# Substitutions in a minibinder against a phosphopantetheine-binding protein

The target is a phosphopantetheine-binding protein from Mycobacteriaceae.

Target sequence: NGKLDKRALPAPEYEDAGGDYRAPASAVEEILAGIYAQVLGVERVGVDDSFFDLGGDSLSAMRLIAAVNAGLDAGLSVRALFEAPTVAQLAPRVGAGGGGLEPLRPVD

Starting binder: SRLRRAMRRALEVLKKVLPKEDYDLVEYYGGNFLEEESEAETLRFLLDVVIEVHRMDVSEEEKRMLQDAIDYVRRVLAEHEQ

Predicted starting complex, target first:
């Protein structure tokens, strides 16, 4: 966005990863990084960037997990994101999701 | 139980304040927590959501409702942990 005074940004400004950016290395990581970026409203997300350090919270975590489950048929709970907040950490759980699924439906 | 009443109290406030789409996610993933986790862990999750919504740009009345729910839920969790 580029109009911000650099000296005036002490909050979580690290929404891209110039020096520390690590690009997705797999199709799952590419898809996850895209979903992270869309939910967080940032241009790109490196695979080592924590969802919560980039400004994610519990509500956006639910939006993220809903999008991941819908897009990748993953069956993850929101707890999975709290335990594995980066794309690199979450990707193996998506790959193993068929074996470790949590219920997606609310109890009626 | 006191935990279940606190969960209902948190959900009722969130329903009044959140857009329907967001509330539906809370209800859905809160149900996930209840099936997989303890009632106390579910209530802690809901408390985090209420606190996050309280920080949003909501009306003074909504902030008051959310704060009352935060105070109540914290008290229930503290008593449970004793």
């Amino acid at each position: 966005n580029g109009k911000l005074d650099k000296r005036a940004l002490p909050a979580p400004e690290y929404e891209d990863a110039g020096g520390d950016y690590r690009a997705p290395a797999s199709a799952v990581e590419e898809i996850l990084a895209g979903i992270y970026a869309q939910v967080l409203g940032v241009e790109r997300v490196g695979v080592d960037d924590s969802f919560f350090d980039l400004g994610g919270d519990s509500l956006s975590a639910m939006r993220l997990i809903a999008a991941v489950n819908a897009g990748l048929d993953a069956g993850l709970s929101v707890r999975a994101l709290f335990e594995a907040p980066t794309v690199a950490q979450l990707a193996p759980r998506v790959g193993a999701g068929g074996g470790g699924l949590e219920p997606l439906r609310p109890v009626d | 139980s006191r935990l279940r009443r606190a969960m209902r109290r948190a959900l009722e406030v969130l329903k009044k304040v959140l857009p329907k789409e967001d509330y539906d996610l809370v209800e859905y993933y809160g149900g996930n927590f209840l099936e997989e986790e303890s009632e106390a862990e579910t209530l802690r999750f809901l408390l985090d959501v209420v606190i996050e919504v309280h920080r949003m740009d909501v009306s003074e009345e909504e902030k008051r409702m959310l704060q009352d729910a935060i105070d109540y839920v914290r008290r229930v969790l503290a008593e449970h942990e004793q």

Every structure and binding effect described here is computed, not measured.

## Trial 1: D22E + E35I

Note that D22E + E35I weakens predicted affinity for the target. In helix 2 of the binder, D22 rests against target L59 and forms a salt bridge with target R63. Glutamate, one methylene longer, keeps the salt bridge but loses the L59 contact. Position 35 makes no steady contact before or after. The lost packing is a plausible cause, although E35I may contribute.

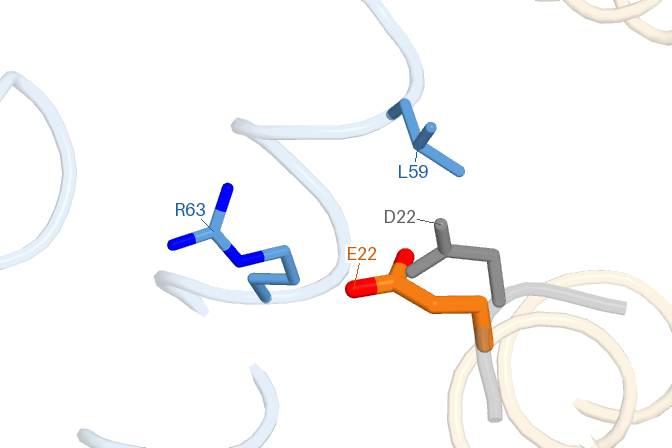
D22E beside target L59 and R63, with the old side chain in gray, the new one in orange and target residues in blue. These views use one predicted model apiece and draw its polar contacts as dashes; the text follows the consensus of the predictions, so the two can differ.

## Trial 2: L18W + E36K

Introducing L18W + E36K sharply decreases predicted affinity. Binder L18, in a loop, only grazes target L59, and E36 in helix 2 has no steady partner. The variant cannot be placed reliably on the target. One substitution adds bulk and the other reverses a charge, but such sparse contacts do not explain the loss.

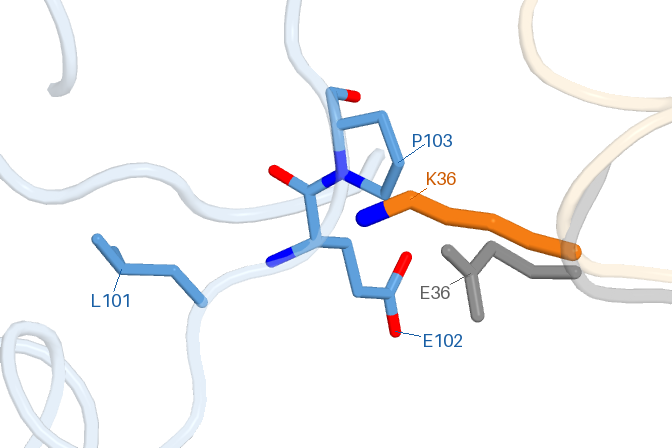
E36K near target L101, E102 and P103, with the variant laid onto the incumbent's pose.

## Trial 3: L18F + Y29F

When L18F + Y29F is introduced, the complex is predicted to be much weaker, with no dependable binding mode. Binder Y29, in helix 2, lies against target M62, I65, A66 and V78 and hydrogen-bonds to target N69. Phenylalanine keeps the ring but lacks the hydroxyl, so that bond may matter. However, both variants with an aromatic residue at binder position 18 fare badly, so L18F could also be responsible.

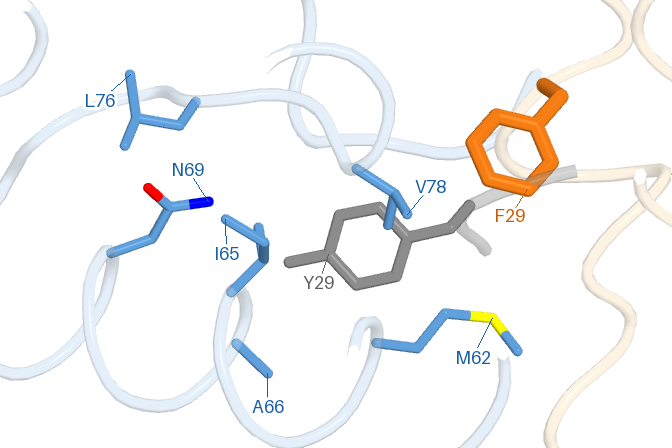
Y29F among target M62, I65, A66, N69, L76 and V78, with the variant laid onto the incumbent's pose.

## Trial 4: V26F + N32R

For V26F + N32R, predicted binding moves steeply downward. Both positions lie in binder helix 2, where V26 meets target M62 and N32 brushes target L104 and R105. The variant's placement is too uncertain to assign new contacts. Phenylalanine may not fit where valine sits, and arginine may be repelled by target R105, but the two effects cannot be separated.

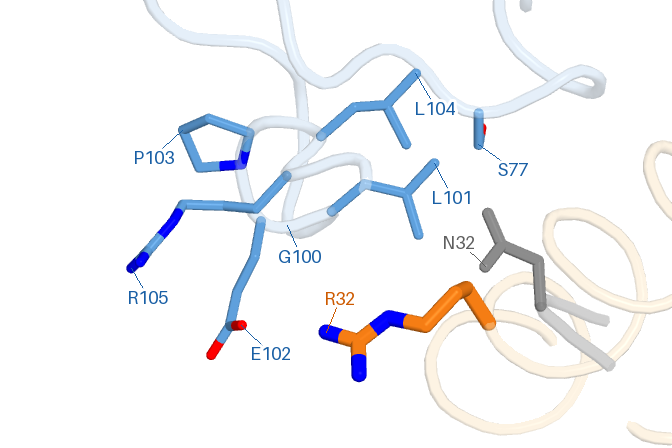
N32R with target S77 and the stretch from G100 to R105.

## Trial 5: F33W + E35I

Versus the incumbent, F33W + E35I is predicted to bind about equally well. Binder F33, in helix 2, has only a glancing contact with target V78. The larger tryptophan reaches both V78 and R79 on the target, and the pose shifts, while position 35 still has no steady partner. Added contact does not necessarily bring a gain, and the starting design remains the incumbent.

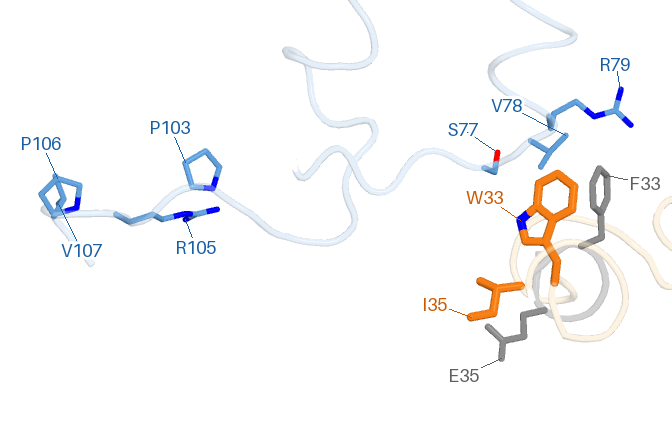
F33W + E35I with target S77, V78, R79, P103, R105, P106 and V107.

## Trial 6: L25Y + F33N

Note that L25Y + F33N greatly weakens predicted affinity, leaving no credible pose. Binder L25, in helix 2, nestles against target M62 and R63, a site that may not accommodate tyrosine's rigid ring and hydroxyl. F33N also puts a small polar group in place of a hydrophobic one near target V78. Either could spoil the fit.

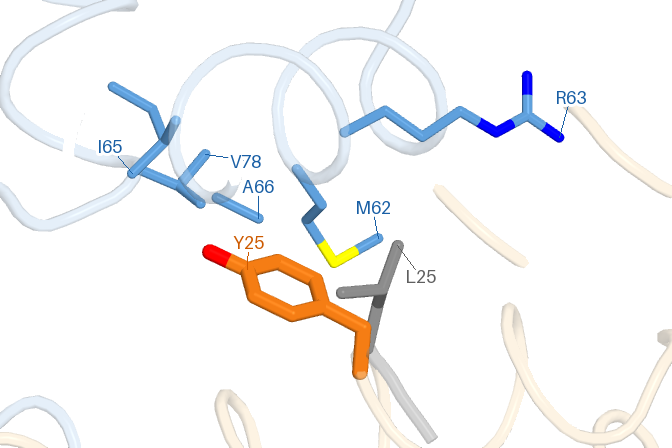
L25Y near target M62, R63, I65, A66 and V78, with the variant laid onto the incumbent's pose.

## Trial 7: D22E + E27D

Introducing D22E + E27D decreases predicted affinity. As in trial 1, binder E22 holds the salt bridge to target R63 but gives up target L59, and this time binder L25 also loses touch with R63. Position 27 of helix 2 has no steady contact in either form. Two losses sharing D22E suggest that side-chain length matters here as well as charge.

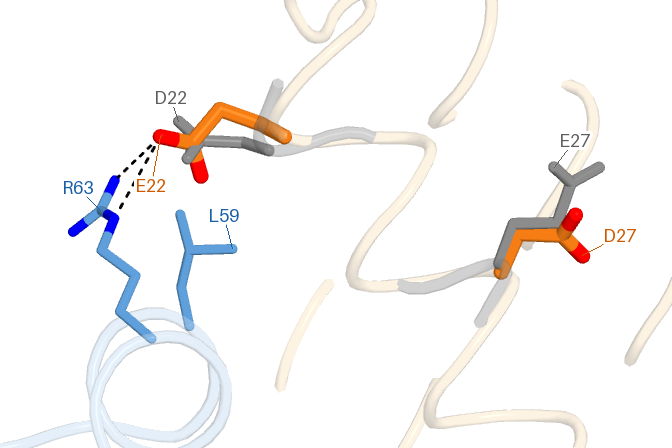
D22E + E27D with target L59 and R63.

## Trial 8: V26T + E37P

When V26T + E37P is introduced, the modelled complex is far weaker and its arrangement uncertain. Threonine resembles valine in shape but brings a hydroxyl to the nonpolar contact with target M62. Binder E37, in the loop after helix 2, leans on target R79 and forms a salt bridge with it. Proline removes that charge and restricts the backbone. Either change could account for the loss.

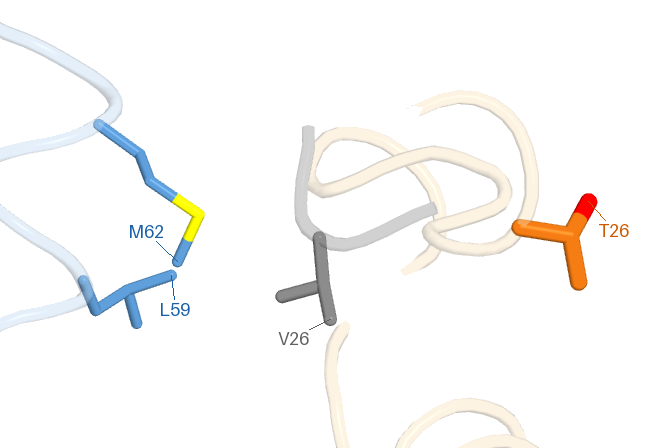
V26T near target L59 and M62, with the variant laid onto the incumbent's pose.

## Trial 9: N32Q + V53A

For N32Q + V53A, predicted binding moves steeply upward. Where binder N32 only skims target L104 and R105, the longer Q32 settles against target S77, and binder F33 gains a contact with target F82. Position 53, in helix 3, has no steady target contact as valine or alanine.

Glutamine's reach may seat this end of helix 2 better. Arginine is also long, but its charge and extra bulk might not suit the site. V53A could equally act indirectly through the binder's own packing, so the credit belongs to the pair. Both are carried into the new incumbent.

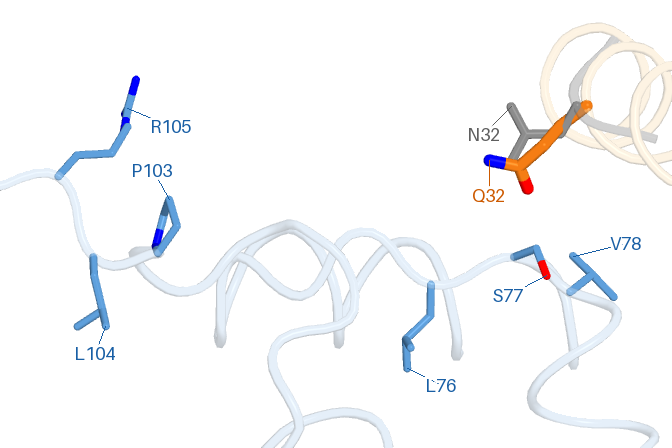
N32Q with target L76, S77, V78, P103, L104 and R105.

## Trial 10: F33L + E37I

Versus the incumbent, F33L + E37I is predicted to bind better. Binder position 33 trades phenylalanine's contact with target F82 for leucine's with target V78. At position 37, the salt bridge to target R79 gives way to isoleucine lying against the same residue.

Arginine has a hydrocarbon stem as well as a charged tip, and exposed salt bridges often contribute little because water competes for both charges. Nonpolar contact may therefore serve well here, although neither substitution is tested alone. Both are carried forward.

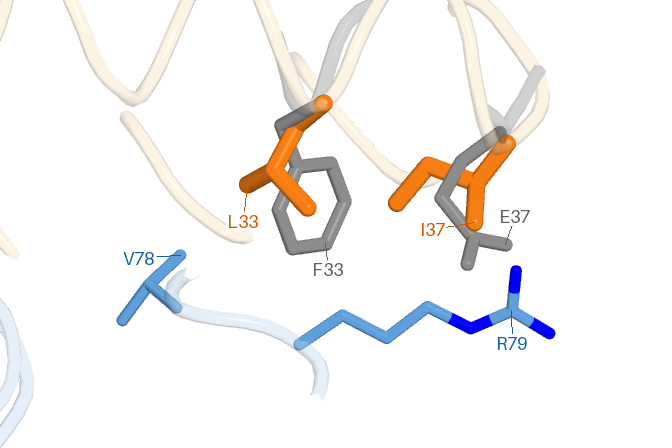
F33L + E37I with target V78 and R79, with the old binder laid onto the new pose.

## Trial 11: K16N + V58W

Note that K16N + V58W weakens predicted affinity. Binder K16 is in helix 1 and binder V58 is in a loop. Neither position makes steady contact with the target before or after substitution, yet the pose shifts. Direct contacts do not explain this result.

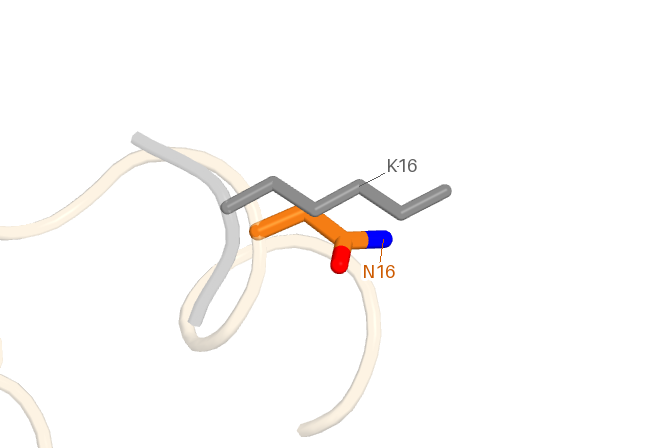
K16N, with no target residue close enough to be drawn.

## Trial 12: Y29V + E62Q

Introducing Y29V + E62Q sharply decreases predicted affinity and leaves no trustworthy pose. Valine is probably too short to cover target M62, I65, A66 and V78 as tyrosine does, and its side chain cannot hydrogen-bond to target N69. Binder E62, in helix 4, has no steady target contact, so Y29V is the likelier cause. Together with trial 3, this suggests that both the ring and the hydroxyl are useful.

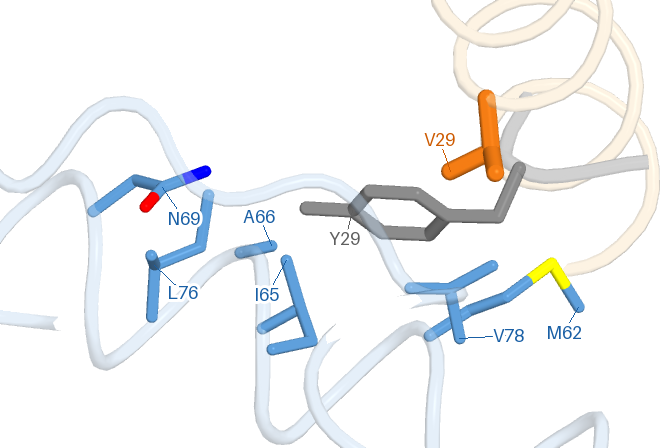
Y29V among target M62, I65, A66, N69, L76 and V78.

## Trial 13: L33F + E52W

When L33F + E52W is introduced, the complex is predicted to be much weaker, with no well-defined geometry. Binder E52, in helix 3, sits against target D57 and S58 and hydrogen-bonds to the S58 side chain and the backbone of S58 and L59. Tryptophan removes the like-charge pairing with D57 but cannot reproduce those bonds. L33F merely restores a residue present in earlier incumbents, so suspicion falls on E52W.

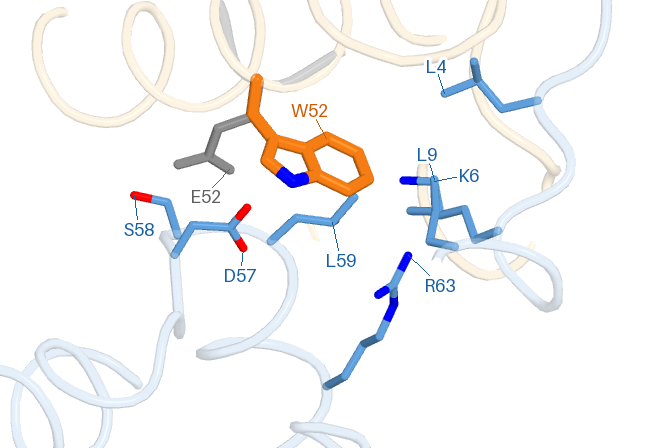
E52W near target L4, K6, L9, D57, S58, L59 and R63, with the variant laid onto the incumbent's pose.

## Trial 14: L33M + E52F

For L33M + E52F, predicted binding moves steeply downward. Binder M33 keeps leucine's contact with target V78. Binder F52 touches target L59, but the glutamate's hydrogen bonds are gone, and a new one from binder D48 to target S58 does not rescue the design. Both aromatic replacements suggest that E52's hydrogen bonds outweigh any repulsion from target D57. Backbone NH groups at the start of a helix, as here on the target, are classic partners for a carboxylate.

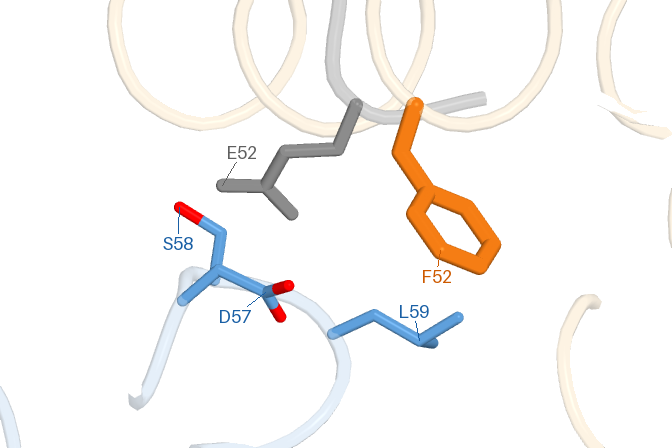
E52F with target D57, S58 and L59.

## Trial 15: P19L + D22A

Versus the incumbent, P19L + D22A is predicted to bind far worse, and its position on the target is unresolved. Alanine cannot form D22's salt bridge with target R63 and offers less surface to target L59. Binder P19 has no steady target contact, though replacing it may loosen its loop. The missing salt bridge is the more direct explanation, but it is not isolated.

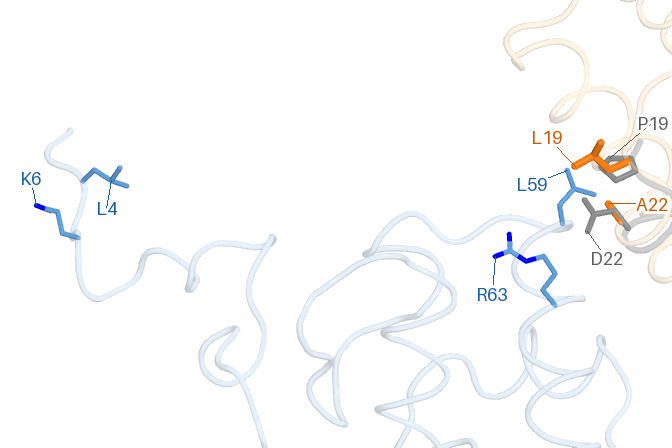
P19L + D22A with target L4, K6, L59 and R63.

## Trial 16: P19L + F45L

Note that P19L + F45L weakens predicted affinity. Binder F45, in helix 3, spans target S58, M62, V78 and F82. Leucine keeps these contacts except V78, and binder E52 loses a hydrogen bond to target S58. The smaller side chain seems to fill the site less well, while position 19 still makes no steady contact. Because P19L appears here with a milder loss, D22A probably contributes to the larger one in trial 15.

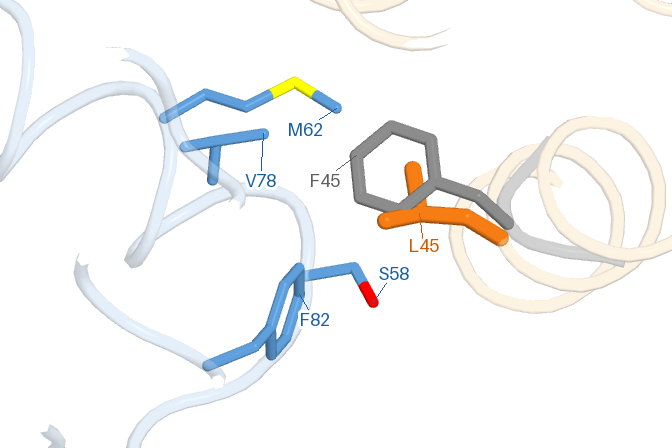
F45L with target S58, M62, V78 and F82.

## What the predictions favor

The best design is the incumbent from trial 10, carrying N32Q + F33L + E37I + V53A. It is predicted to bind far better than the start, with a confidently modelled interface.

Final binder: SRLRRAMRRALEVLKKVLPKEDYDLVEYYGGQLLEEISEAETLRFLLDVVIEAHRMDVSEEEKRMLQDAIDYVRRVLAEHEQ

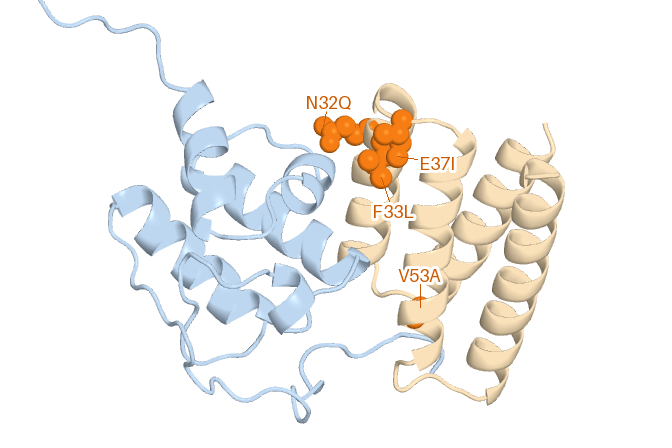
The final complex, with the target in pale blue, the binder in pale orange and the side chains that differ from the start as orange spheres.

Every trial changes a pair of residues, so preferences at single positions remain inferences. The predictions favor covering the target's hydrophobic surface around M62, I65, A66, V78 and F82 with closely fitted side chains. On the binder, that means aliphatic residues at L25 and V26, a full aromatic ring at F45, and tyrosine at 29, which also bonds to target N69.

They favor two carboxylates beside this surface: the short binder D22 for target R63 and L59, and binder E52 for target S58 and the neighboring backbone. Toward the end of helix 2, they favor the polar binder residues Q32 and E36 against target S77, with E36 forming a hydrogen bond, and the aliphatic L33 and I37 against target V78 and R79. Binder A53 accompanies the large gain without a steady contact of its own.

The changes to avoid, on these predictions, are aromatic residues at binder positions 18, 25, 26 and 52, a polar residue at 26, replacement of D22 or Y29, and a smaller side chain at 45. The salt bridge to target R79 appears dispensable, whereas the hydrogen bonds of binder E52 appear worth keeping despite the like charge nearby.